Researcher: Which surface does this nanobody cover on its target, a DNA-binding response regulator?
Target: MSNQFILMVEDHYELAATVCEFLEEHGFVIDHARNLDAARNFLKTQPYHLLLLDINLPDGSGYDLCEWLRTDQGKDIPILMLTARDTLDDKLKGFTAGTDDYLVKPFDFNELVMRVKALIKRSLGEVSSSKIQIHDLILDSSTQTVTRAGQAIELPRIQFKLLKILMRNSPKVITKQEIIIELWGDEEPESDALRSHIYNLRKMVDKPFEEKLIHTISGVGLKVAFDAEAH
Starting nanobody: EVQLVESGGGLVQAGGFLRLSCELRGSTFRFYPTAWFRQAPGKEREFVAGMLGKGTYAEFVKGRFTISRDNAKSTVYLQMSSLKPEDTAIYFCARQGGVSPSLSEELFAYWGRGTQVTVSS

Backbone model:
């Protein structure tokens, strides 16, 4: 179904090729960046479930990428740092910023896979709980049910997925293009298909209720939030 | 249970050829760096050639030796040509205990028993 995507940032080609091959045998999809500049380009244009990141790169420190990702991009992707032992001992106190785990070279491949899986699982577990609740709107992925103010709401499959996308990302604004990709992948829908689904979703979830939770942010996209405008 | 078994050593005249083999039993060998080291009598063990995807060579072998790998046979080879009396040594196959692009001797955890190469003048 959905693949798990890793960005590996490593300038040593043979190490990167070997790691990528091993991780691909374990079902991951890997992109490889040879420097920080390439890594930033990948991270701006594609989603990843984990960043596998060497500390020393030809155009700077892997810690600079961590800081950039956390502060400038606001992304909380798990980061597994690859480090030399001496560097780890000397730098843990001074450079621990935004990373989730370390793996010291030389590393064992089975340990690499275990740490990658654990970090991704923890991150997905935090995001993909079976129930998502915003105010009195509850979506349960395990039972495929929606309630609003205690009232069951029956939604077609596409509208259920649309609502889940918005609620999972609450209170962030999601662009129409991102929604289209998540709902239809590479298949372009009819020009007004998304608008029609948004209308019908609001008709079921918002219109009968005093508090409106589905918001259009003009020129940007949509979000589900309670009190989002007050903040 | 990583085991390395070298073979192919022997006596050869200067200018000759030998191919050393190292079978890496009980490992996923293609993912870990492997290397050949040598030790002449009374000398310290020294790096000859190593492989992490691609071959890396000590300067003293300068195009005379080639490291290669046969994944189907789980075997690493050292093809030696233009042999010199100075190449006389026990040749050891080794594999790193983890993965590092460095080929420093201290990173190699698994060692074969070695195979003798003797080059007569």
């Amino acid at each position: 179904m959905s693949n798990q995507f890793i960005l590996m940032v490593e300038d040593h080609y043979e190490l990167a090729a070997t790691v990528c091959e091993f991780l691909e045998e374990h079902g991951f999809v890997i992109d490889h960046a040879r420097n920080l500049d390439a890594a930033r380009n990948f991270l701006k244009t594609q989603p990843y479930h984990l960043l596998l990141l060497d500390i020393n790169l030809p155009d700077g420190s892997g810690y600079d990428l961590c800081e950039w990702l956390r502060t400038d991009q606001g992304k909380d992707i798990p980061i597994l740092m690859l480090t030399a032992r001496d560097t780890l001992d000397d730098k843990l106190k001074g450079f621990t910023a935004g990373t989730d785990d370390y793996l010291v070279k030389p590393f064992d491949f089975n340990e690499l896979v275990m740490r990658v899986k654990a970090l991704i699982k923890r991150s997905l577990g935090e995001v993909s709980s079976s129930k998502i609740q915003i105010h009195d709107l509850i979506l349960d992925s395990s039972t495929q049910t929606v309630t609003r103010a205690g009232q069951a709401i029956e939604l077609p499959r596409i509208q259920f997925k649309l609502l889940k996308i918005l609620m999972r990302n609450s209170p962030k604004v999601i662009t129409k293009q991102e929604i289209i990709i998540e709902l239809w992948g590479d298949e372009e829908p009819e020009s007004d298909a998304l608008r029609s689904h948004i209308y019908n979703l609001r008709k079921m979830v918002d219109k009968p209720f005093e508090e409106k939770l589905i918001h259009t942010i003009s020129g940007v996209g949509l979000k589900v939030a309670f009190d989002a405008e007050a903040h | 249970e990583v085991q390395l078994v070298e073979s192919g050593g022997g006596l050869v005249q200067a200018g000759g050829f030998l191919r050393l083999s190292c079978e890496l039993r009980g490992s996923t060998f293609r993912f870990y760096p492997t290397a050949w080291f040598r030790q002449a009598p009374g000398k310290e063990r020294e790096f000859v050639a190593g492989m992490l995807g691609k071959g890396t060579y000590a300067e003293f072998v300068k195009g005379r030796f080639t490291i290669s790998r046969d994944n189907a046979k789980s075997t690493v080879y050292l093809q030696m040509s233009s042999l010199k009396p100075e190449d006389t040594a026990i040749y050891f196959c080794a594999r790193q205990g983890g993965v590092s692009p460095s080929l420093s001797e201290e990173l190699f955890a698994y060692w074969g028993r070695g195979t003798q190469v003797t080059v007569s003048s």

Modeller: A helical face carrying Leu15, Thr18 and Phe22 between acidic Glu14, Glu21 and Glu25, plus the neighbouring stretch from Pro106 to Asn110. Both chains are numbered sequentially, without an antibody scheme. All structures and binding effects here are computed predictions, not experimental findings.

Researcher: The first step is F31Y/Y32R, in CDR1. The binder's Phe31 rests against target Thr18, Glu21, Phe22 and Phe109, while Tyr32 hydrogen-bonds to Asp108 and Phe109's backbone and packs against that ring. Before I order it, does it hurt binding?

Modeller: Yes, predicted binding suffers, and no reliable pose emerges. An added hydroxyl may suit Phe31's largely nonpolar site poorly, or arginine may miss Tyr32's ring packing.

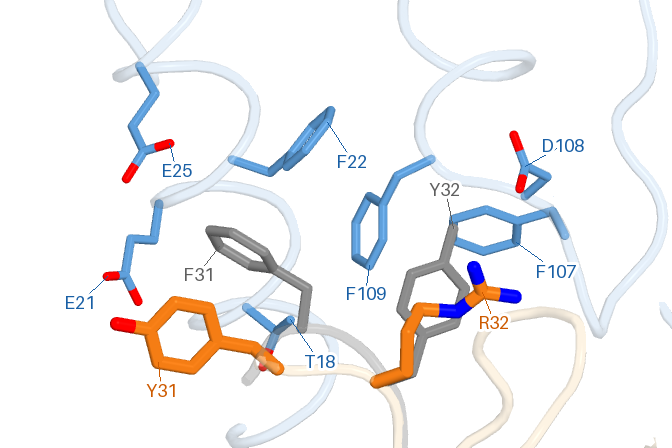
F31Y/Y32R laid onto the starting pose near target Phe22, Asp108 and Phe109, with old side chains gray, new ones orange and target residues blue. Here and below, any dashes link polar atoms that lie close in one sampled model; the text follows the consensus of the predictions, so the two can differ.

Researcher: Is F31W/K54Y likely to strengthen binding? It replaces that same Phe31, and the binder's Lys54, which leans on target Glu14.

Modeller: No, it probably weakens it. The placement is uncertain, but tryptophan may be too bulky, and tyrosine removes a positive charge beside an acid.

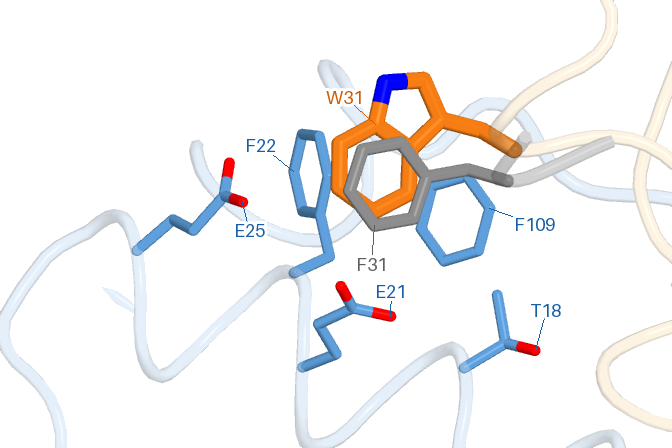
F31W with target Thr18, Phe22 and Phe109.

Researcher: In CDR3, Val99 touches target Phe107 and Phe109, with a backbone-to-backbone hydrogen bond to Phe107, and Ser100 touches Pro106. Does V99W/S100D improve the fit?

Modeller: No, modelled binding worsens, without a dependable pose. Tryptophan might crowd the site, and aspartate brings negative charge toward an already acidic surface.

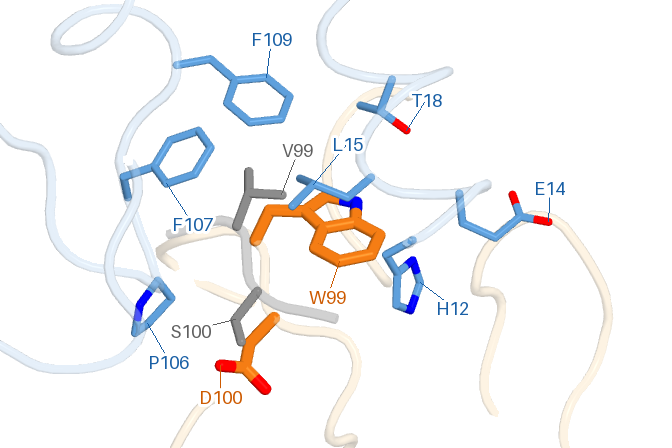
V99W/S100D with target Leu15, Pro106, Phe107 and Phe109.

Researcher: Does Y32W/S100W lose affinity? It replaces the binder's contacts from Tyr32 to Asp108 and Phe109, and from Ser100 to Pro106.

Modeller: Yes, predicted affinity is lost. The geometry is unresolved, though Tyr32's hydroxyl is gone and two large rings may be hard to accommodate.

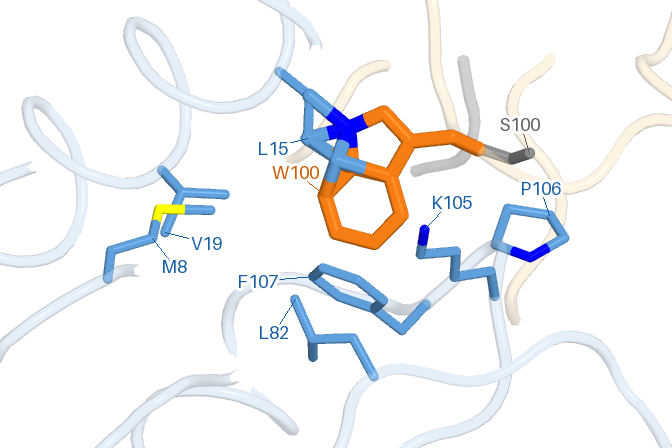
S100W with target Leu15, Lys105, Pro106 and Phe107.

Researcher: The binder's Arg30 forms salt bridges with target Glu21 and Glu25, and Val99 lies against Phe107 and Phe109. Could R30T/V99I boost binding?

Modeller: No, it likely reduces binding, and the complex is poorly defined. Threonine cannot form salt bridges, which may matter more than isoleucine's extra carbon.

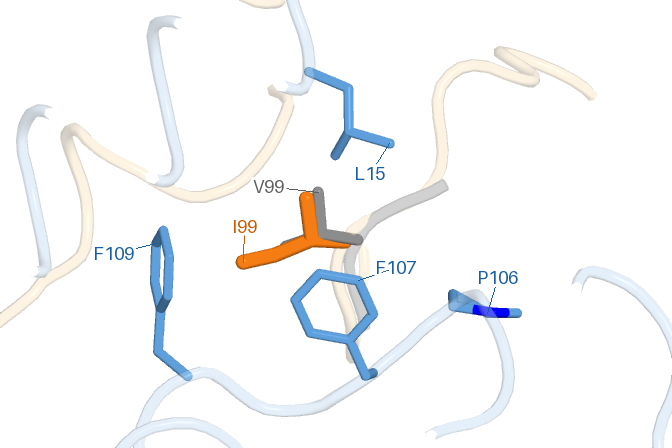
V99I with target Leu15, Phe107 and Phe109.

Researcher: Y32L/L107G changes Tyr32, beside target Asp108 and Phe109, and the binder's Leu107, which touches Pro106. Would ordering it cost me binding?

Modeller: Yes, binding is expected to suffer. There is no trustworthy pose, but leucine lacks tyrosine's ring and hydroxyl, and glycine may loosen CDR3.

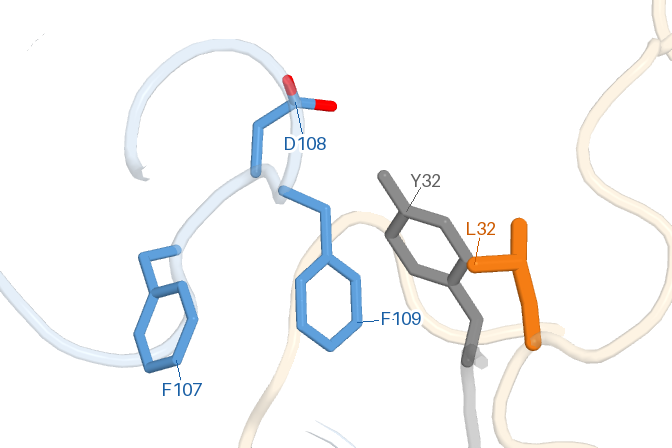
Y32L laid onto the starting pose beside target Phe107, Asp108 and Phe109.

Researcher: Is K54T/S100P likely to bind more tightly? Those binder positions contact target Glu14 and Pro106, respectively.

Modeller: No, it is probably weaker, with no convincing placement. Proline might distort the backbone next to Val99's hydrogen bond, though the lost charge could also contribute.

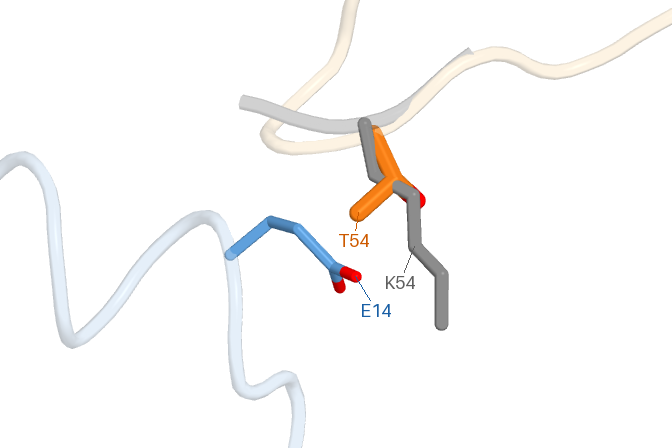
K54T laid onto the starting pose beside target Glu14.

Researcher: Does Y32W/G53K make a better match? The binder's Tyr32 holds Asp108 and Phe109, while Gly53 in CDR2 only grazes Glu14.

Modeller: No, predicted binding worsens, and the pose is unreliable. Both Y32W variants fare poorly, so I suspect the tryptophan, but neither isolates it.

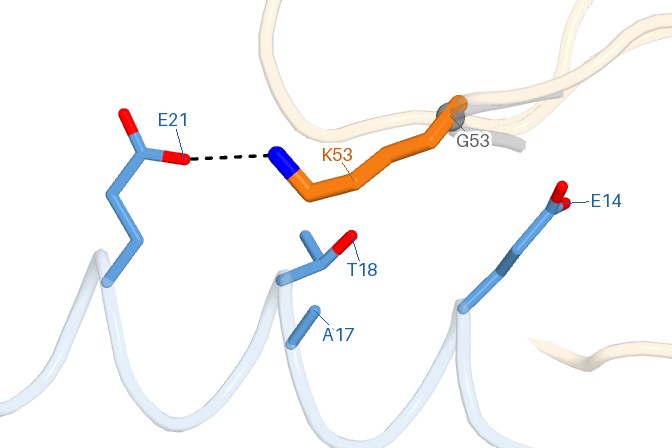
G53K with target Glu14, Ala17, Thr18 and Glu21.

Researcher: Does F31L/K54R give up affinity? The binder's Phe31 sits among Thr18, Glu21, Phe22 and Phe109, and Lys54 meets Glu14.

Modeller: Yes, affinity is predicted to fall, again without a clear pose. Arginine keeps the charge, so the missing aromatic ring seems the likelier cause. The starting design remains the current lead.

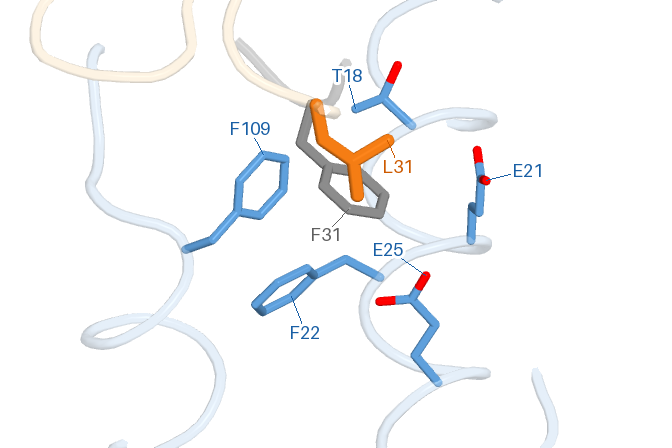
F31L with target Thr18, Phe22 and Phe109.

Researcher: Could T28N/V99F boost binding? The binder's Thr28 has no consistent contact, and Val99 touches target Phe107 and Phe109.

Modeller: Yes, predicted binding rises greatly, and this becomes the current lead. Phe99 keeps valine's contacts, including the backbone hydrogen bond, and also reaches target Leu15 and Thr18. Asn28 touches Phe22 and hydrogen-bonds to Asn110. Phenylalanine may fill a hollow that smaller side chains leave open and tryptophan overfills, though the two changes share the credit. The gain comes despite binder Leu52, Lys54 and Leu107 losing contact with Leu15, Glu14 and Pro106, respectively.

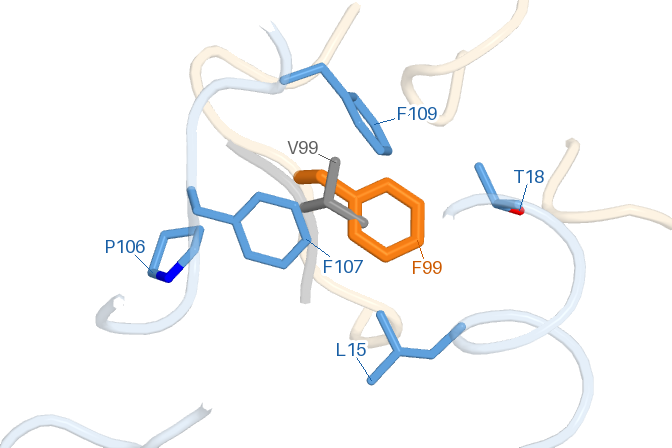
V99F with target Leu15, Thr18, Phe107 and Phe109.

Researcher: In that design, Gly53 has no steady partner and Gly98 just brushes target Pro106 and Phe107. If I order G53K/G98K, does binding suffer?

Modeller: No, it is predicted to help, and both changes carry forward. Lys53 touches target Ala17, forms a salt bridge with Glu21 and hydrogen-bonds through its backbone to Glu14. Lys98 lies against Pro106 and Phe107. Binder Tyr32 regains its bond to Asp108 and Leu52 its contact with Thr18, while Asn28 leaves Phe22 and Ser100 leaves Pro106. Long, positive side chains plausibly supply both packing and attraction to this acidic face. G53K fares differently alongside Y32W in the starting design, so context appears to matter.

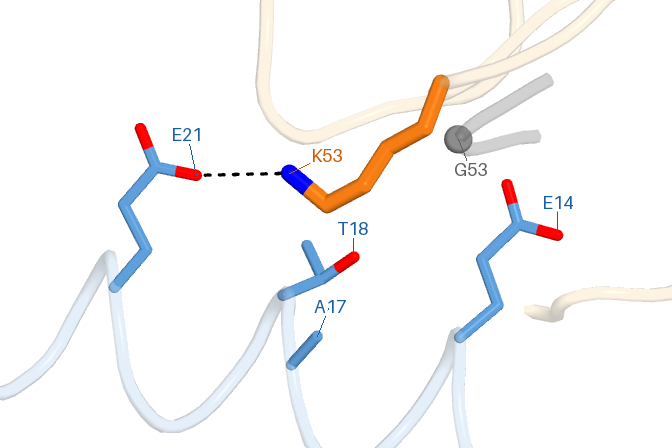
G53K with target Glu14, Ala17 and Glu21.

Researcher: Is F29S/R30K likely to strengthen binding? The binder's Phe29 makes no lasting target contact, and Arg30 pairs with Glu21 and Glu25.

Modeller: Yes, likely, making this the current lead. Ser29 also stays clear of the target, and Lys30 keeps only the Glu25 salt bridge. The contacts don't explain the gain, although Lys53 still pairs with Glu21.

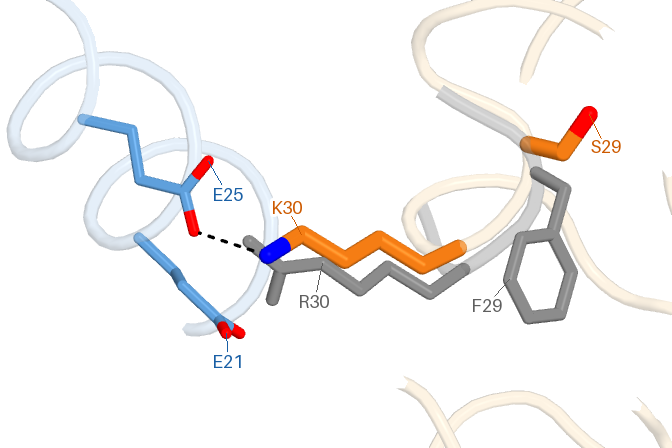
F29S/R30K with target Glu21 and Glu25.

Researcher: The binder's Phe31 now touches Glu25 as well as Thr18, Glu21, Phe22 and Phe109, and Leu52 rests on Thr18. Does F31L/L52Q improve complementarity?

Modeller: No, modelled binding is far worse. Leu31 keeps those neighbours except Glu25. Gln52 touches Glu14 and hydrogen-bonds to its backbone and to Thr18. Those bonds may not repay the cost of stripping water from glutamine, and leucine probably fills Phe31's space less well.

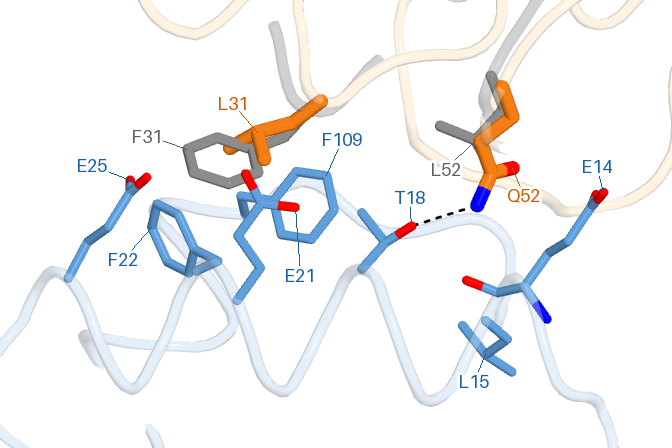
F31L/L52Q with target Glu14, Thr18, Phe22 and Phe109.

Researcher: Does F31S/K98S lose affinity? It replaces Phe31 in that same site, and the binder's Lys98, which lies along Pro106 and Phe107.

Modeller: Yes, predicted affinity drops sharply, and no credible pose remains. Two short serines presumably leave both patches uncovered.

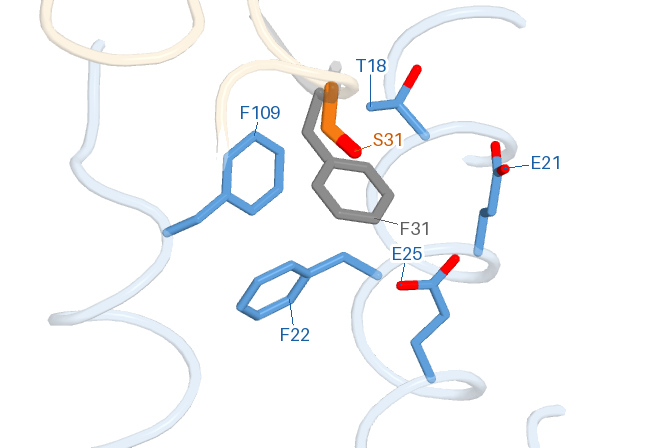
F31S laid onto the current lead's pose near target Thr18, Phe22 and Phe109.

Researcher: Could F31Y/F99G raise affinity? The binder's Phe31 and Phe99 both touch target Thr18 and Phe109, and Phe99 also meets Leu15 and Phe107.

Modeller: No, it likely reduces binding a great deal, with the placement unresolved. Glycine removes one ring from the nonpolar centre, while tyrosine adds a polar group to the other.

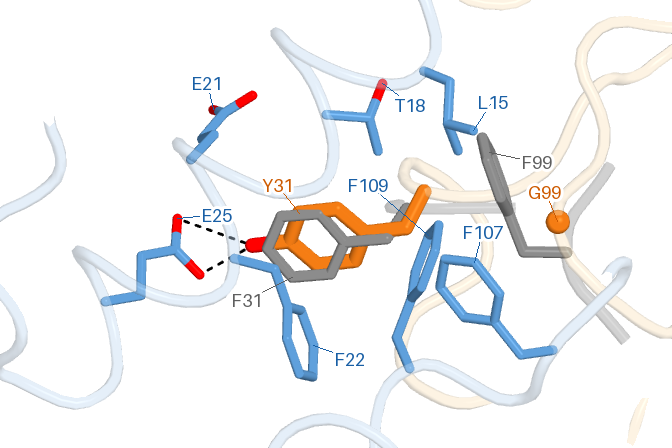
F31Y/F99G with target Leu15, Thr18, Phe107 and Phe109.

Researcher: Which design comes out best overall?

Modeller: The one carrying T28N/F29S/R30K/G53K/G98K/V99F, which has a confidently modelled interface and far better predicted binding than the start.
Final nanobody: EVQLVESGGGLVQAGGFLRLSCELRGSNSKFYPTAWFRQAPGKEREFVAGMLKKGTYAEFVKGRFTISRDNAKSTVYLQMSSLKPEDTAIYFCARQGKFSPSLSEELFAYWGRGTQVTVSS

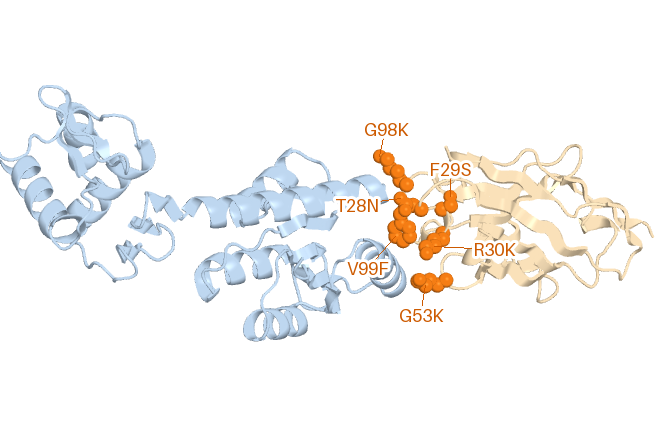
The whole final complex, with the target pale blue, the binder pale orange and side chains that differ from the start as orange spheres.

Researcher: So what does this target want from a binder?

Modeller: The predictions favor phenylalanines at binder positions 31 and 99, together covering target Leu15, Thr18, Phe22, Phe107 and Phe109, with position 99's backbone bonded to Phe107. Around them, they favor Tyr32 against Phe109, nonpolar Leu52 on Thr18, Pro101 against His12 and a polar Asn28 bonding to Asn110. Lysines suit the rim, with binder Lys30 facing Glu25, Lys53 facing Glu21 and Lys98 lying along Pro106 and Phe107.

They argue against replacing Phe31 or Tyr32, putting tryptophan or glycine at 99, removing the positive charge at 30, or placing acidic, bulky or rigid residues at 100. Every change comes in a pair, so each single-position preference remains an inference.